Nanobody mutations against a dinoflagellate target

Our target is Altered inheritance of mitochondria protein 24, mitochondrial, from Dinophyceae.

The target sequence, possibly a single domain, is: MPFVGLYVKAELENVAKIEFAETTDWTLDVQQSSSDEIRERITINGQEEFEVPNSKGTANFIVKFEGAKAFSTMNMVVAGRKELKDMKTLKGVTLGVYPESAEGKMSLVAIFDCRGAEPCKWYPVGPFTVTSKGGKVFQDVDLSDEDGWCEYDEGSEMSVMISGVGFEFKVVK

The starting nanobody, numbered sequentially along its chain, is: QVQLVESGGGLVQAGGSLRLSCAASGSISSFNQMGWYRQAPGKQRELVAAIFRSGSTDYADSVKGRFTLSRDNAKNTVYLQMNSLKPEDTAVYYCNVQDYLQYWGQGTQVTVSS

Predicted starting complex, target first:
């Protein structure tokens, strides 16, 4: 039962937090656990449930890899799940948030329950929510531009910038 | 099951244009990807252009600026406008749609003569 964590890092200027709402579309490449077959830029959204064919279960994402006998699935893992209790990797972490205190460091933002498929790439296309240090909220943020994201908080007279966005997938223990 | 109907391939002189169409049948209201791949003789199949559920697009470097992918959601159809064609664009072009399963068209030959 592998839980796979998405860790994000970013360089922040005048940013209080980046939020990945429960309605976030997570755009990922996913690889079959037992081969080199990849499905590129699939979408997982924790608010969407699909019936698994020939099964009683549901999942946030379903795929059948070429030649596979069964469907592979992925589900978003919500905070408060029993399996997450006492995990060291969740100490000081709020799922769905990259806080200012994590700036420049990898911080866990999402967890996927993976069955037969594993994420291997993240596309930060959004839409995300960014809150400036001045309290201005920017909606519909896309962080995929390699040159970064930059806006102006007029009320606080500050530039608000995010750059150097990186990611890592790791099994969560 | 999704059926794909491709059209628009053919023979064209270098510098010319072609427009490929791929209509998807069936109920694919939440597909993850629609697009085009191509395979030239002796080469592996490669992505040419795709549009993803997010609305983002991806193009192979070799076709950027010359090819344009568009989508008509009401008709479940994608189009590939191919301008400034070069002999190296010669290949069989395959429509691809991904939902739970991956679906491929039969392929349409595009031949660009010098």
């Amino acid at each position: 039962m592998p839980f796979v964590g998405l860790y994000v890092k970013a360089e922040l200027e005048n940013v209080a937090k980046i939020e990945f709402a429960e309605t976030t579309d997570w755009t990922l490449d996913v690889q079959q656990s037992s081969s080199d077959e990849i499905r590129e830029r699939i979408t997982i959204n924790g608010q969407e449930e699909f019936e698994v064919p020939n099964s009683k279960g549901t999942a946030n994402f379903i795929v059948k890899f070429e030649g596979a006998k069964a469907f592979s699935t992925m589900n978003m893992v919500v905070a408060g799940r029993k399996e997450l209790k006492d995990m060291k990797t969740l100490k000081g972490v709020t799922l769905g948030v990259y806080p200012e205190s994590a700036e420049g460091k990898m911080s866990l933002v999402a967890i996927f329950d993976c069955r037969g498929a594993e994420p291997c790439k993240w596309y930060p296309v959004g839409p995300f929510t960014v809150t400036s240090k001045g309290g201005k909220v920017f909606q519909d943020v896309d962080l995929s531009d390699e040159d970064g994201w930059c806006e102006y908080d007029e009320g606080s007279e500050m530039s608000v910038m995010i750059s150097g966005v990186g990611f890592e997938f790791k099994v969560v223990k | 099951q999704v059926q794909l109907v491709e059209s628009g391939g053919g023979l064209v002189q270098a510098g010319g244009s072609l427009r490929l169409s791929c209509a998807a049948s069936g109920s694919i209201s939440s597909f993850n990807q629609m697009g085009w791949y191509r395979q030239a003789p002796g080469k592996q199949r490669e992505l040419v252009a795709a549009i993803f559920r997010s609305g983002s697009t991806d193009y192979a470097d070799s076709v950027k600026g010359r090819f344009t992918l568009s989508r008509d959601n009401a008709k479940n159809t994608v189009y590939l406008q191919m301008n400034s064609l070069k002999p190296e664009d010669t290949a069989v072009y395959y429509c691809n749609v991904q939902d739970y399963l991956q679906y491929w068209g039969q392929g349409t030959q595009v031949t660009v003569s010098s």

Every structure and outcome here is a prediction, with no binding measurement behind it.

We begin with Arg53Lys, in the binder's CDR2, which is predicted to weaken binding. The arginine lies against target Thr43 and forms a salt bridge with target Glu48. Lysine keeps the positive charge, yet the mutant cannot be placed reliably on the target, so the contacts leave the cause open.

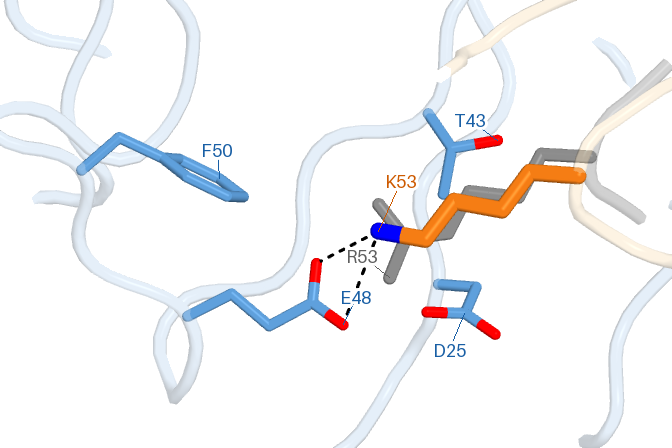
Arg53Lys, with the old side chain in gray, the new one in orange, and target Asp25, Thr43, Glu48 and Phe50 in blue. The close-ups each come from a single predicted structure, whose polar contacts are dashed; only those that persist from model to model count as bonds in the text.

In CDR3, Tyr100Asn reduces predicted binding. The tyrosine rests on a hydrophobic patch made of target Phe50, Pro53, Ile62 and Phe71, while its backbone hydrogen-bonds to that of target Lys64. No dependable complex emerges with asparagine, which is probably too short and polar to cover that surface.

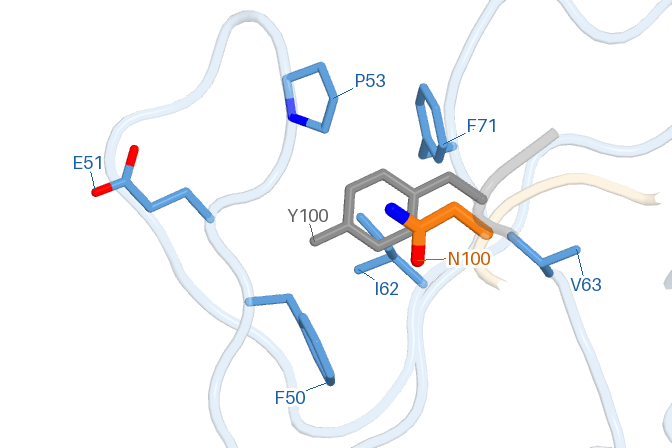
Tyr100Asn beside target Phe50, Pro53, Ile62 and Phe71.

At the same position, Tyr100Val is predicted to weaken binding greatly. Again the binder has no well-defined place on the target. Being hydrophobic is apparently not enough: valine branches close to the backbone and may lack the reach to touch the patch as the ring does.

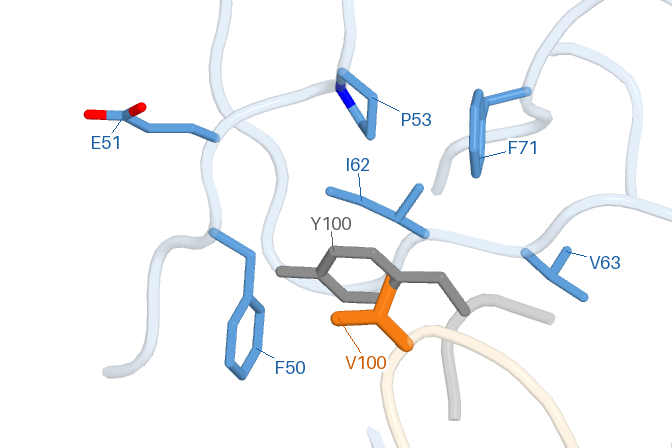
Tyr100Val with target Phe50, Pro53, Ile62 and Phe71 around it.

Back in CDR2, Phe52Tyr is predicted to strengthen binding. Phenylalanine leans on target Arg41, and tyrosine extends that contact to target Thr27 and Thr43. A ring tipped with a hydroxyl plausibly suits these polar strands. Elsewhere, binder Arg53 meets target Phe50 and binder Gln98 hydrogen-bonds to the backbone of target Glu40, although binder Leu101 leaves target Phe71 and binder Asp61 nears the like charge of target Glu146. We carry this mutant forward as the best design so far.

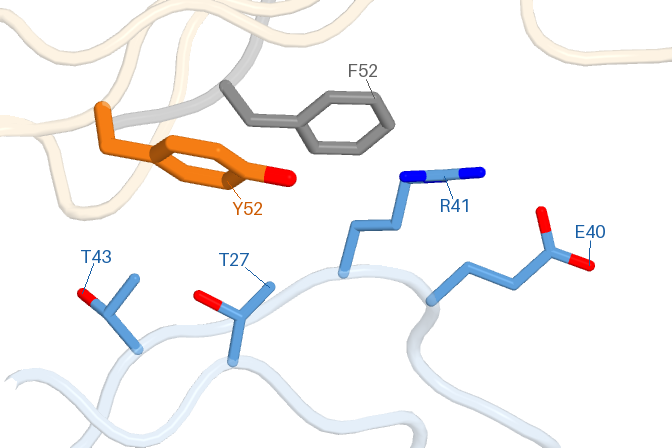
Phe52Tyr facing target Thr27, Glu40, Arg41 and Thr43.

With Asn32Ser, in CDR1, predicted binding is sharply reduced. The asparagine sits against target Ile42 and hydrogen-bonds to the backbone of target Thr43. Serine gives no trustworthy arrangement of the complex. It can form hydrogen bonds too, but is perhaps too short to reach this strand.

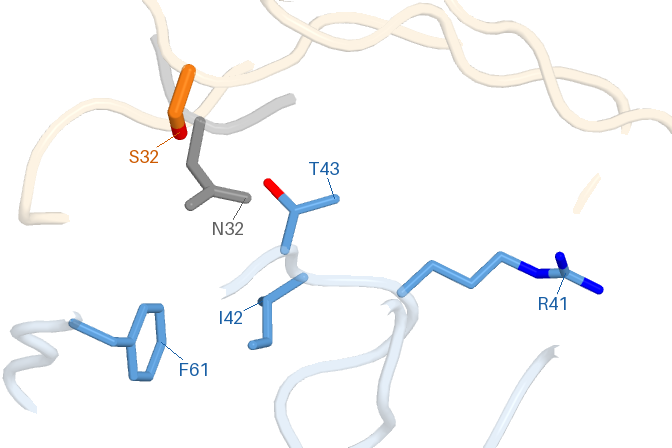
Asn32Ser, overlaid on the earlier design's pose, near target Ile42, Thr43 and Phe61.

The mutant Arg53Pro + Asp58Tyr + Gln102Ala is predicted to strengthen binding greatly. In CDR2, proline gives up the arginine's contacts with target Glu48 and Phe50, and position 58 trades a salt bridge with target Arg41 for packing against it. In CDR3, alanine only grazes target Arg39, where glutamine made fuller contact.

Binder Gln33 now hydrogen-bonds to the backbone of target Glu40 and Arg41. Binder Tyr52 also bonds to that arginine's backbone, in place of its packing on target Thr27 and Arg41, and binder Asp61 no longer crowds target Glu146. A closer fit along the strand may outweigh the lost salt bridges, though this mutant cannot tell us which mutation is responsible. All three join Phe52Tyr in the best design so far.

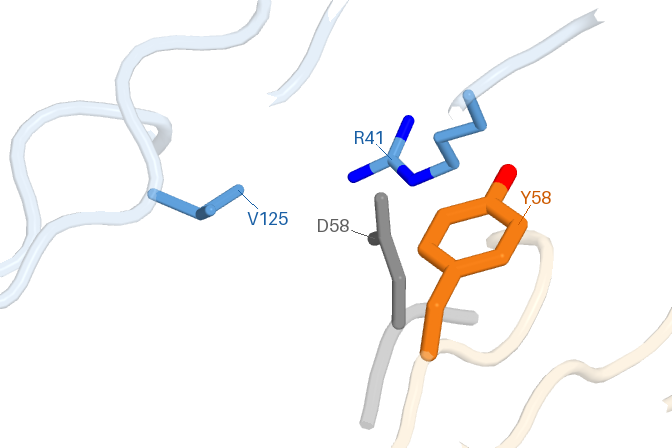
Asp58Tyr next to target Arg41 and Val125.

Gln33Phe, in CDR1, brings a large drop in predicted binding. The glutamine's amide suits the backbone of target Glu40 and Arg41, whereas a phenyl ring is bulkier and cannot make such hydrogen bonds. That may be why the mutant's position on the target becomes uncertain.

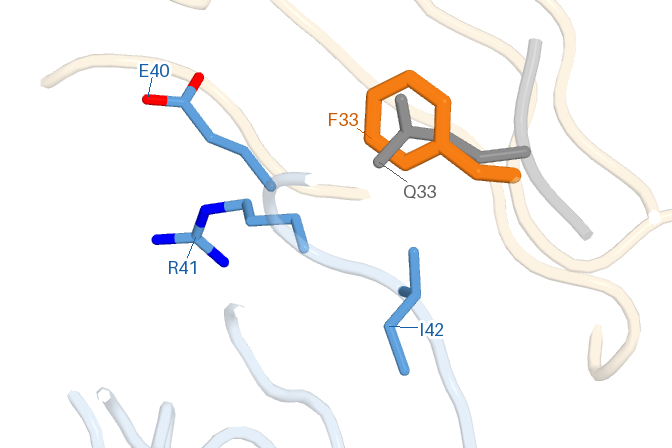
Gln33Phe alongside target Glu40, Arg41 and Ile42.

For Asp99Ser + Tyr100Ser + Leu101Thr, all in CDR3, predicted binding is much reduced. Position 99 only brushes target Arg39 and Ile62, before and after. Binder Ser100 keeps the backbone bond to target Lys64 and contact with target Phe71, but loses target Pro53 and Ile62, along with the tyrosine's hydrogen bond to the backbone of target Glu51. Threonine hardly reaches target Lys64, on which leucine rests. Lost nonpolar contact is a likely cause, but we cannot assign it to one mutation.

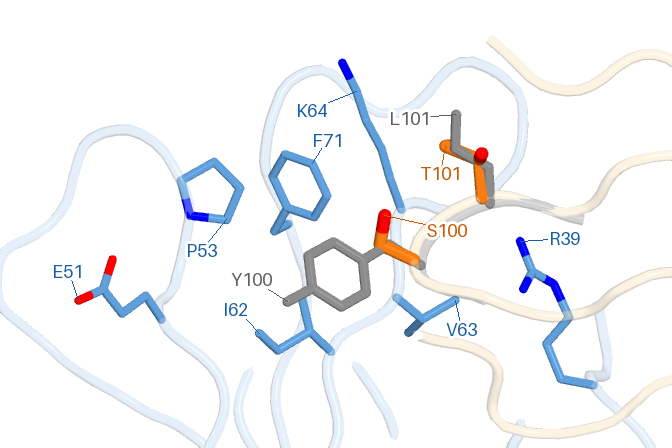
Tyr100Ser + Leu101Thr among target Arg39, Pro53, Ile62, Lys64 and Phe71.

Next, Tyr58Ala + Tyr100Met + Leu101Asp is predicted to weaken binding severely. Alanine makes only glancing contact with target Arg41 and Val125, as does aspartate with target Arg39 and Lys64. Methionine drops the bond to target Glu51, but still covers target Pro53, Ile62 and Phe71, and its backbone bonds to target Lys64 and Arg39. Binder Gln33 loses its bonds to the strand, and new contacts, such as binder Ser54 with target Asp25, evidently do not compensate. The packing lost at positions 58 and 101 may matter most, although the three effects are mixed here.

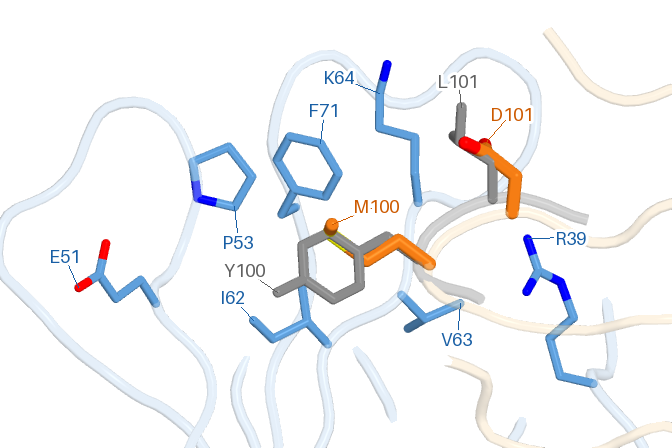
Tyr100Met + Leu101Asp with target Arg39, Pro53, Ile62, Lys64 and Phe71.

With Ser30Leu + Asn32Tyr + Tyr58Asp, predicted binding falls steeply, and no reliable complex is found. Binder Ser30 has no consistent contact to lose, but the other mutations replace the small amide at target Ile42 and Thr43 and the ring at target Arg41. Either could be costly, and we cannot rule out the leucine.

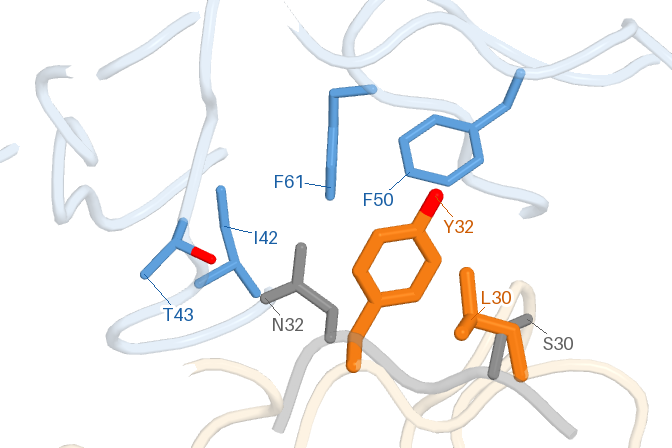
Ser30Leu + Asn32Tyr, superimposed on the earlier design's pose, near target Ile42, Thr43, Phe50 and Phe61.

Gln33Asn + Tyr58Asp + Tyr100Glu also greatly reduces predicted binding. Its placement is too uncertain for us to read new contacts. Judging from the old ones, it shortens the amide that reaches the target backbone, takes the ring off target Arg41 and puts a charge at the hydrophobic patch, any of which might contribute.

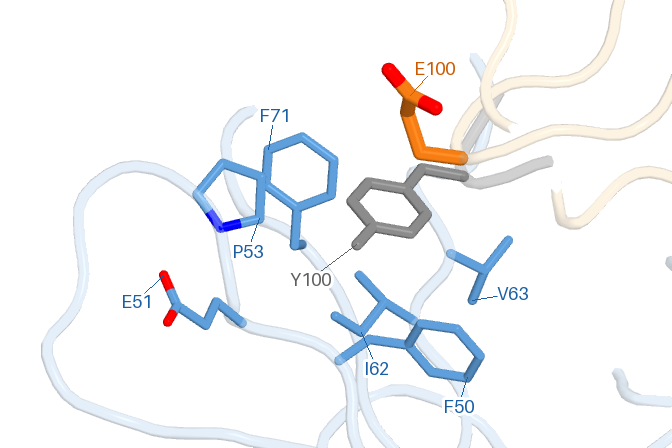
Tyr100Glu, laid over the earlier design's pose, beside target Pro53, Ile62 and Phe71.

In CDR2, Tyr52His is predicted to weaken binding substantially. Tyrosine lies against target Thr43 and hydrogen-bonds to the backbone of target Arg41, while histidine offers only a hydrogen bond to that threonine. The smaller ring presumably cannot span the distance to the backbone.

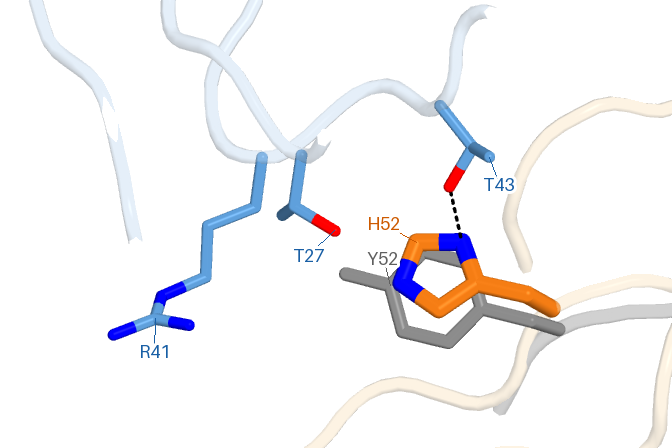
Tyr52His near target Thr27, Arg41 and Thr43.

For Leu101Gly, in CDR3, predicted binding is far weaker. The leucine lies against target Lys64, whose long hydrocarbon stem can partner a nonpolar side chain. Glycine removes that surface and may loosen the loop, and either could explain why no clear binding mode remains.

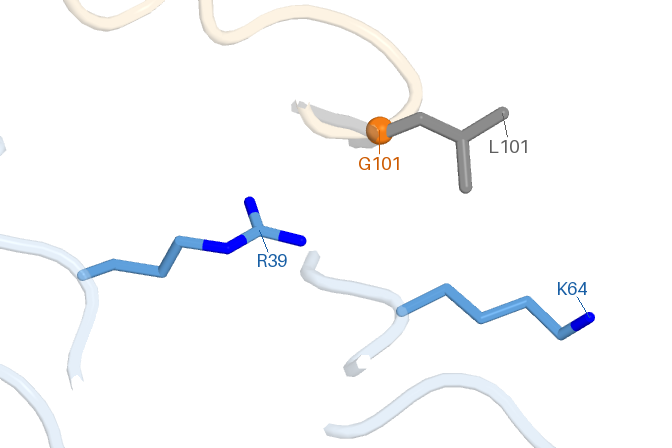
Leu101Gly, overlaid on the earlier design's pose, with target Arg39 and Lys64.

Tyr58Asp on its own is predicted to weaken binding greatly. It restores the starting residue, which formed a salt bridge with target Arg41, yet in this background the binder cannot be positioned with confidence. This isolates the value of binder Tyr58 in the best design so far, probably because a broad ring fits well against arginine.

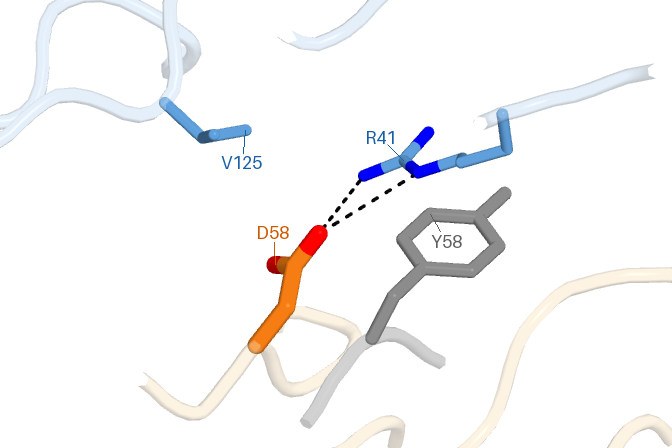
Tyr58Asp beside target Arg41 and Val125.

With Tyr58Glu, predicted binding is again much reduced. Glutamate does form a salt bridge with target Arg41, and it touches target Val125. But binder Gln33 and Tyr52 lose their bonds to the target backbone, and binder Asp61 approaches the like charge of target Asp145. Despite new contacts with target Thr27 and Asp25, charge pairing seems a poor substitute for a ring that may help hold its neighbours against the strand.

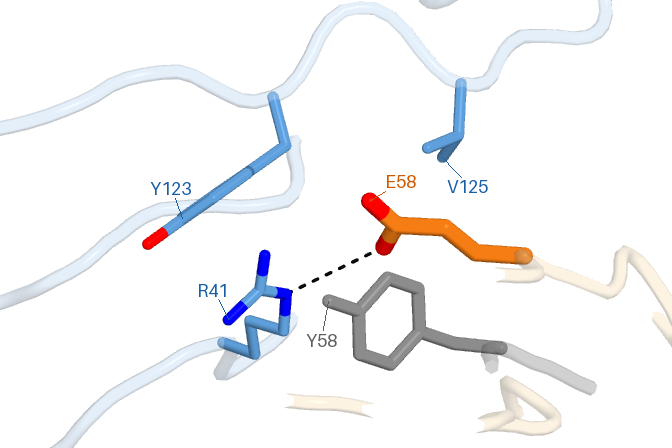
Tyr58Glu with target Arg41, Tyr123 and Val125.

Tyr100Met on its own improves predicted binding. Methionine gives up the hydrogen bond to the backbone of target Glu51, but keeps the packing on target Pro53, Ile62 and Phe71 and the backbone bond with target Lys64. No new contact explains the gain, though a long, flexible side chain may settle more snugly into the patch. The result also suggests that Tyr58Ala, Leu101Asp or both caused the loss in the earlier mutant containing this methionine. We keep Tyr100Met in the best design so far.

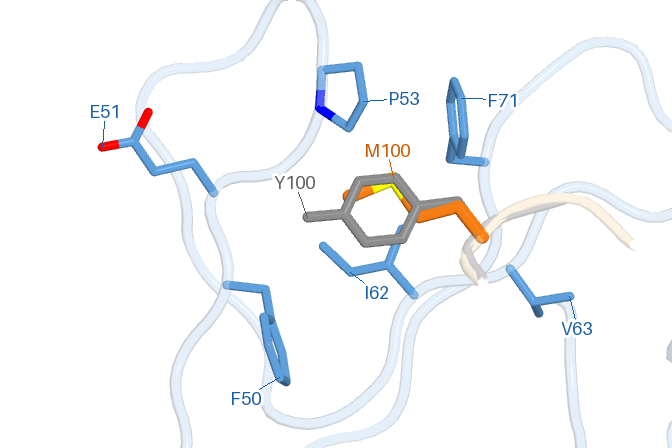
Tyr100Met among target Glu51, Pro53, Ile62 and Phe71.

The reversion Tyr52Phe is predicted to weaken binding sharply. The ring now rests on target Arg41, without the bond to its backbone or the contact with target Thr43, and binder Gln98 loses a hydrogen bond to target Arg39. Since only a hydroxyl is removed, that group appears to be an important anchor.

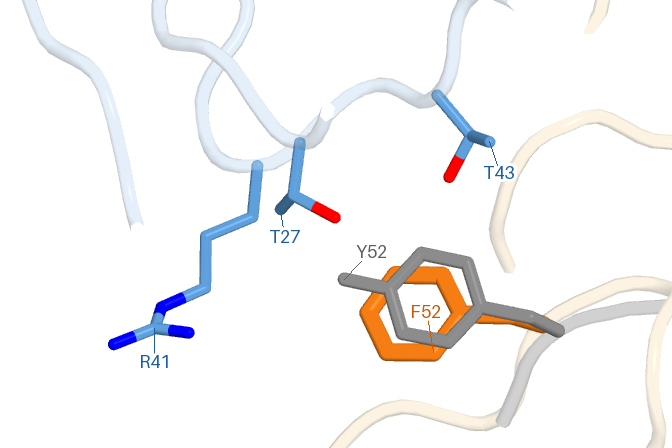
Tyr52Phe facing target Thr27, Arg41 and Thr43.

For Asn32Ser + Gln98Trp + Met100Val, predicted binding is greatly reduced, and the complex has no dependable geometry. The mutations replace the asparagine bonded to target Thr43, the glutamine bonded to target Arg39 and the methionine on the hydrophobic patch. Serine and valine each fare poorly alone at these positions in earlier backgrounds, so we learn little about the tryptophan.

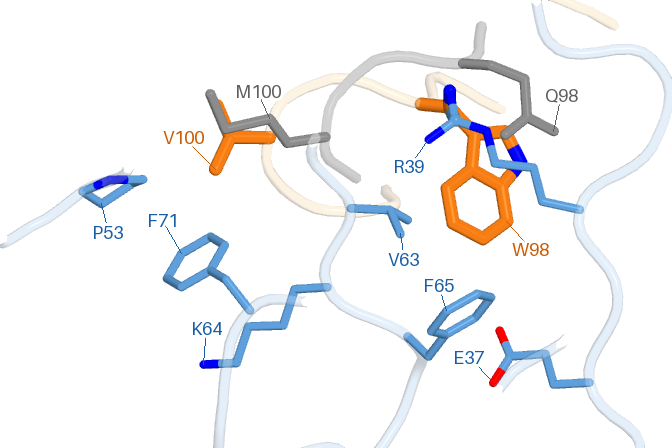
Gln98Trp + Met100Val near target Arg39, Pro53, Lys64 and Phe71.

The best design overall carries Phe52Tyr + Arg53Pro + Asp58Tyr + Tyr100Met + Gln102Ala. Its predicted binding is greatly improved over the start, and its interface is modelled with confidence.

Its sequence is: QVQLVESGGGLVQAGGSLRLSCAASGSISSFNQMGWYRQAPGKQRELVAAIYPSGSTYYADSVKGRFTLSRDNAKNTVYLQMNSLKPEDTAVYYCNVQDMLAYWGQGTQVTVSS

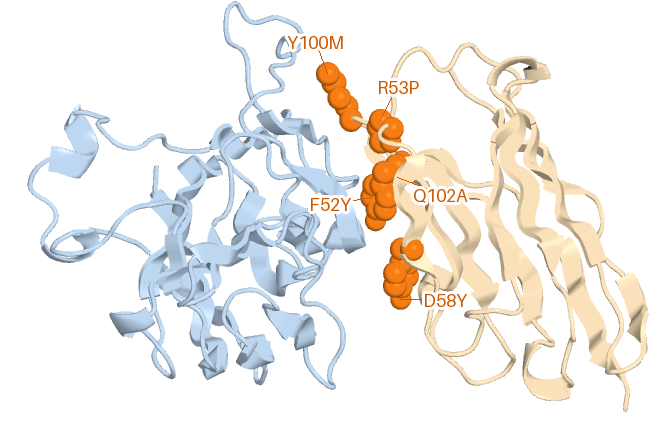
The whole final complex, with the target in pale blue, the binder in pale orange and the side chains that differ from the start as orange spheres.

So what does this target want? Along the target strand from Arg39 to Thr43, the predictions favor hydrogen-bonding side chains of suitable length: binder Asn32, Gln33 and Tyr52 reaching the backbone, supported by binder Gln98 at target Arg39 and the binder's framework Tyr37 at target Glu40. Against target Arg41, which the binder's framework Leu47 also touches, they favor a tyrosine ring at position 58. In CDR3 they favor long hydrophobic side chains, with methionine ahead of tyrosine at 100 to cover target Pro53, Ile62 and Phe71, and leucine at 101 against target Lys64.

The predictions argue against serine at binder position 32, phenylalanine at 33, phenylalanine or histidine at 52, and small side chains at 100 or 101. They also disfavor an acid at 58, even when it forms a salt bridge.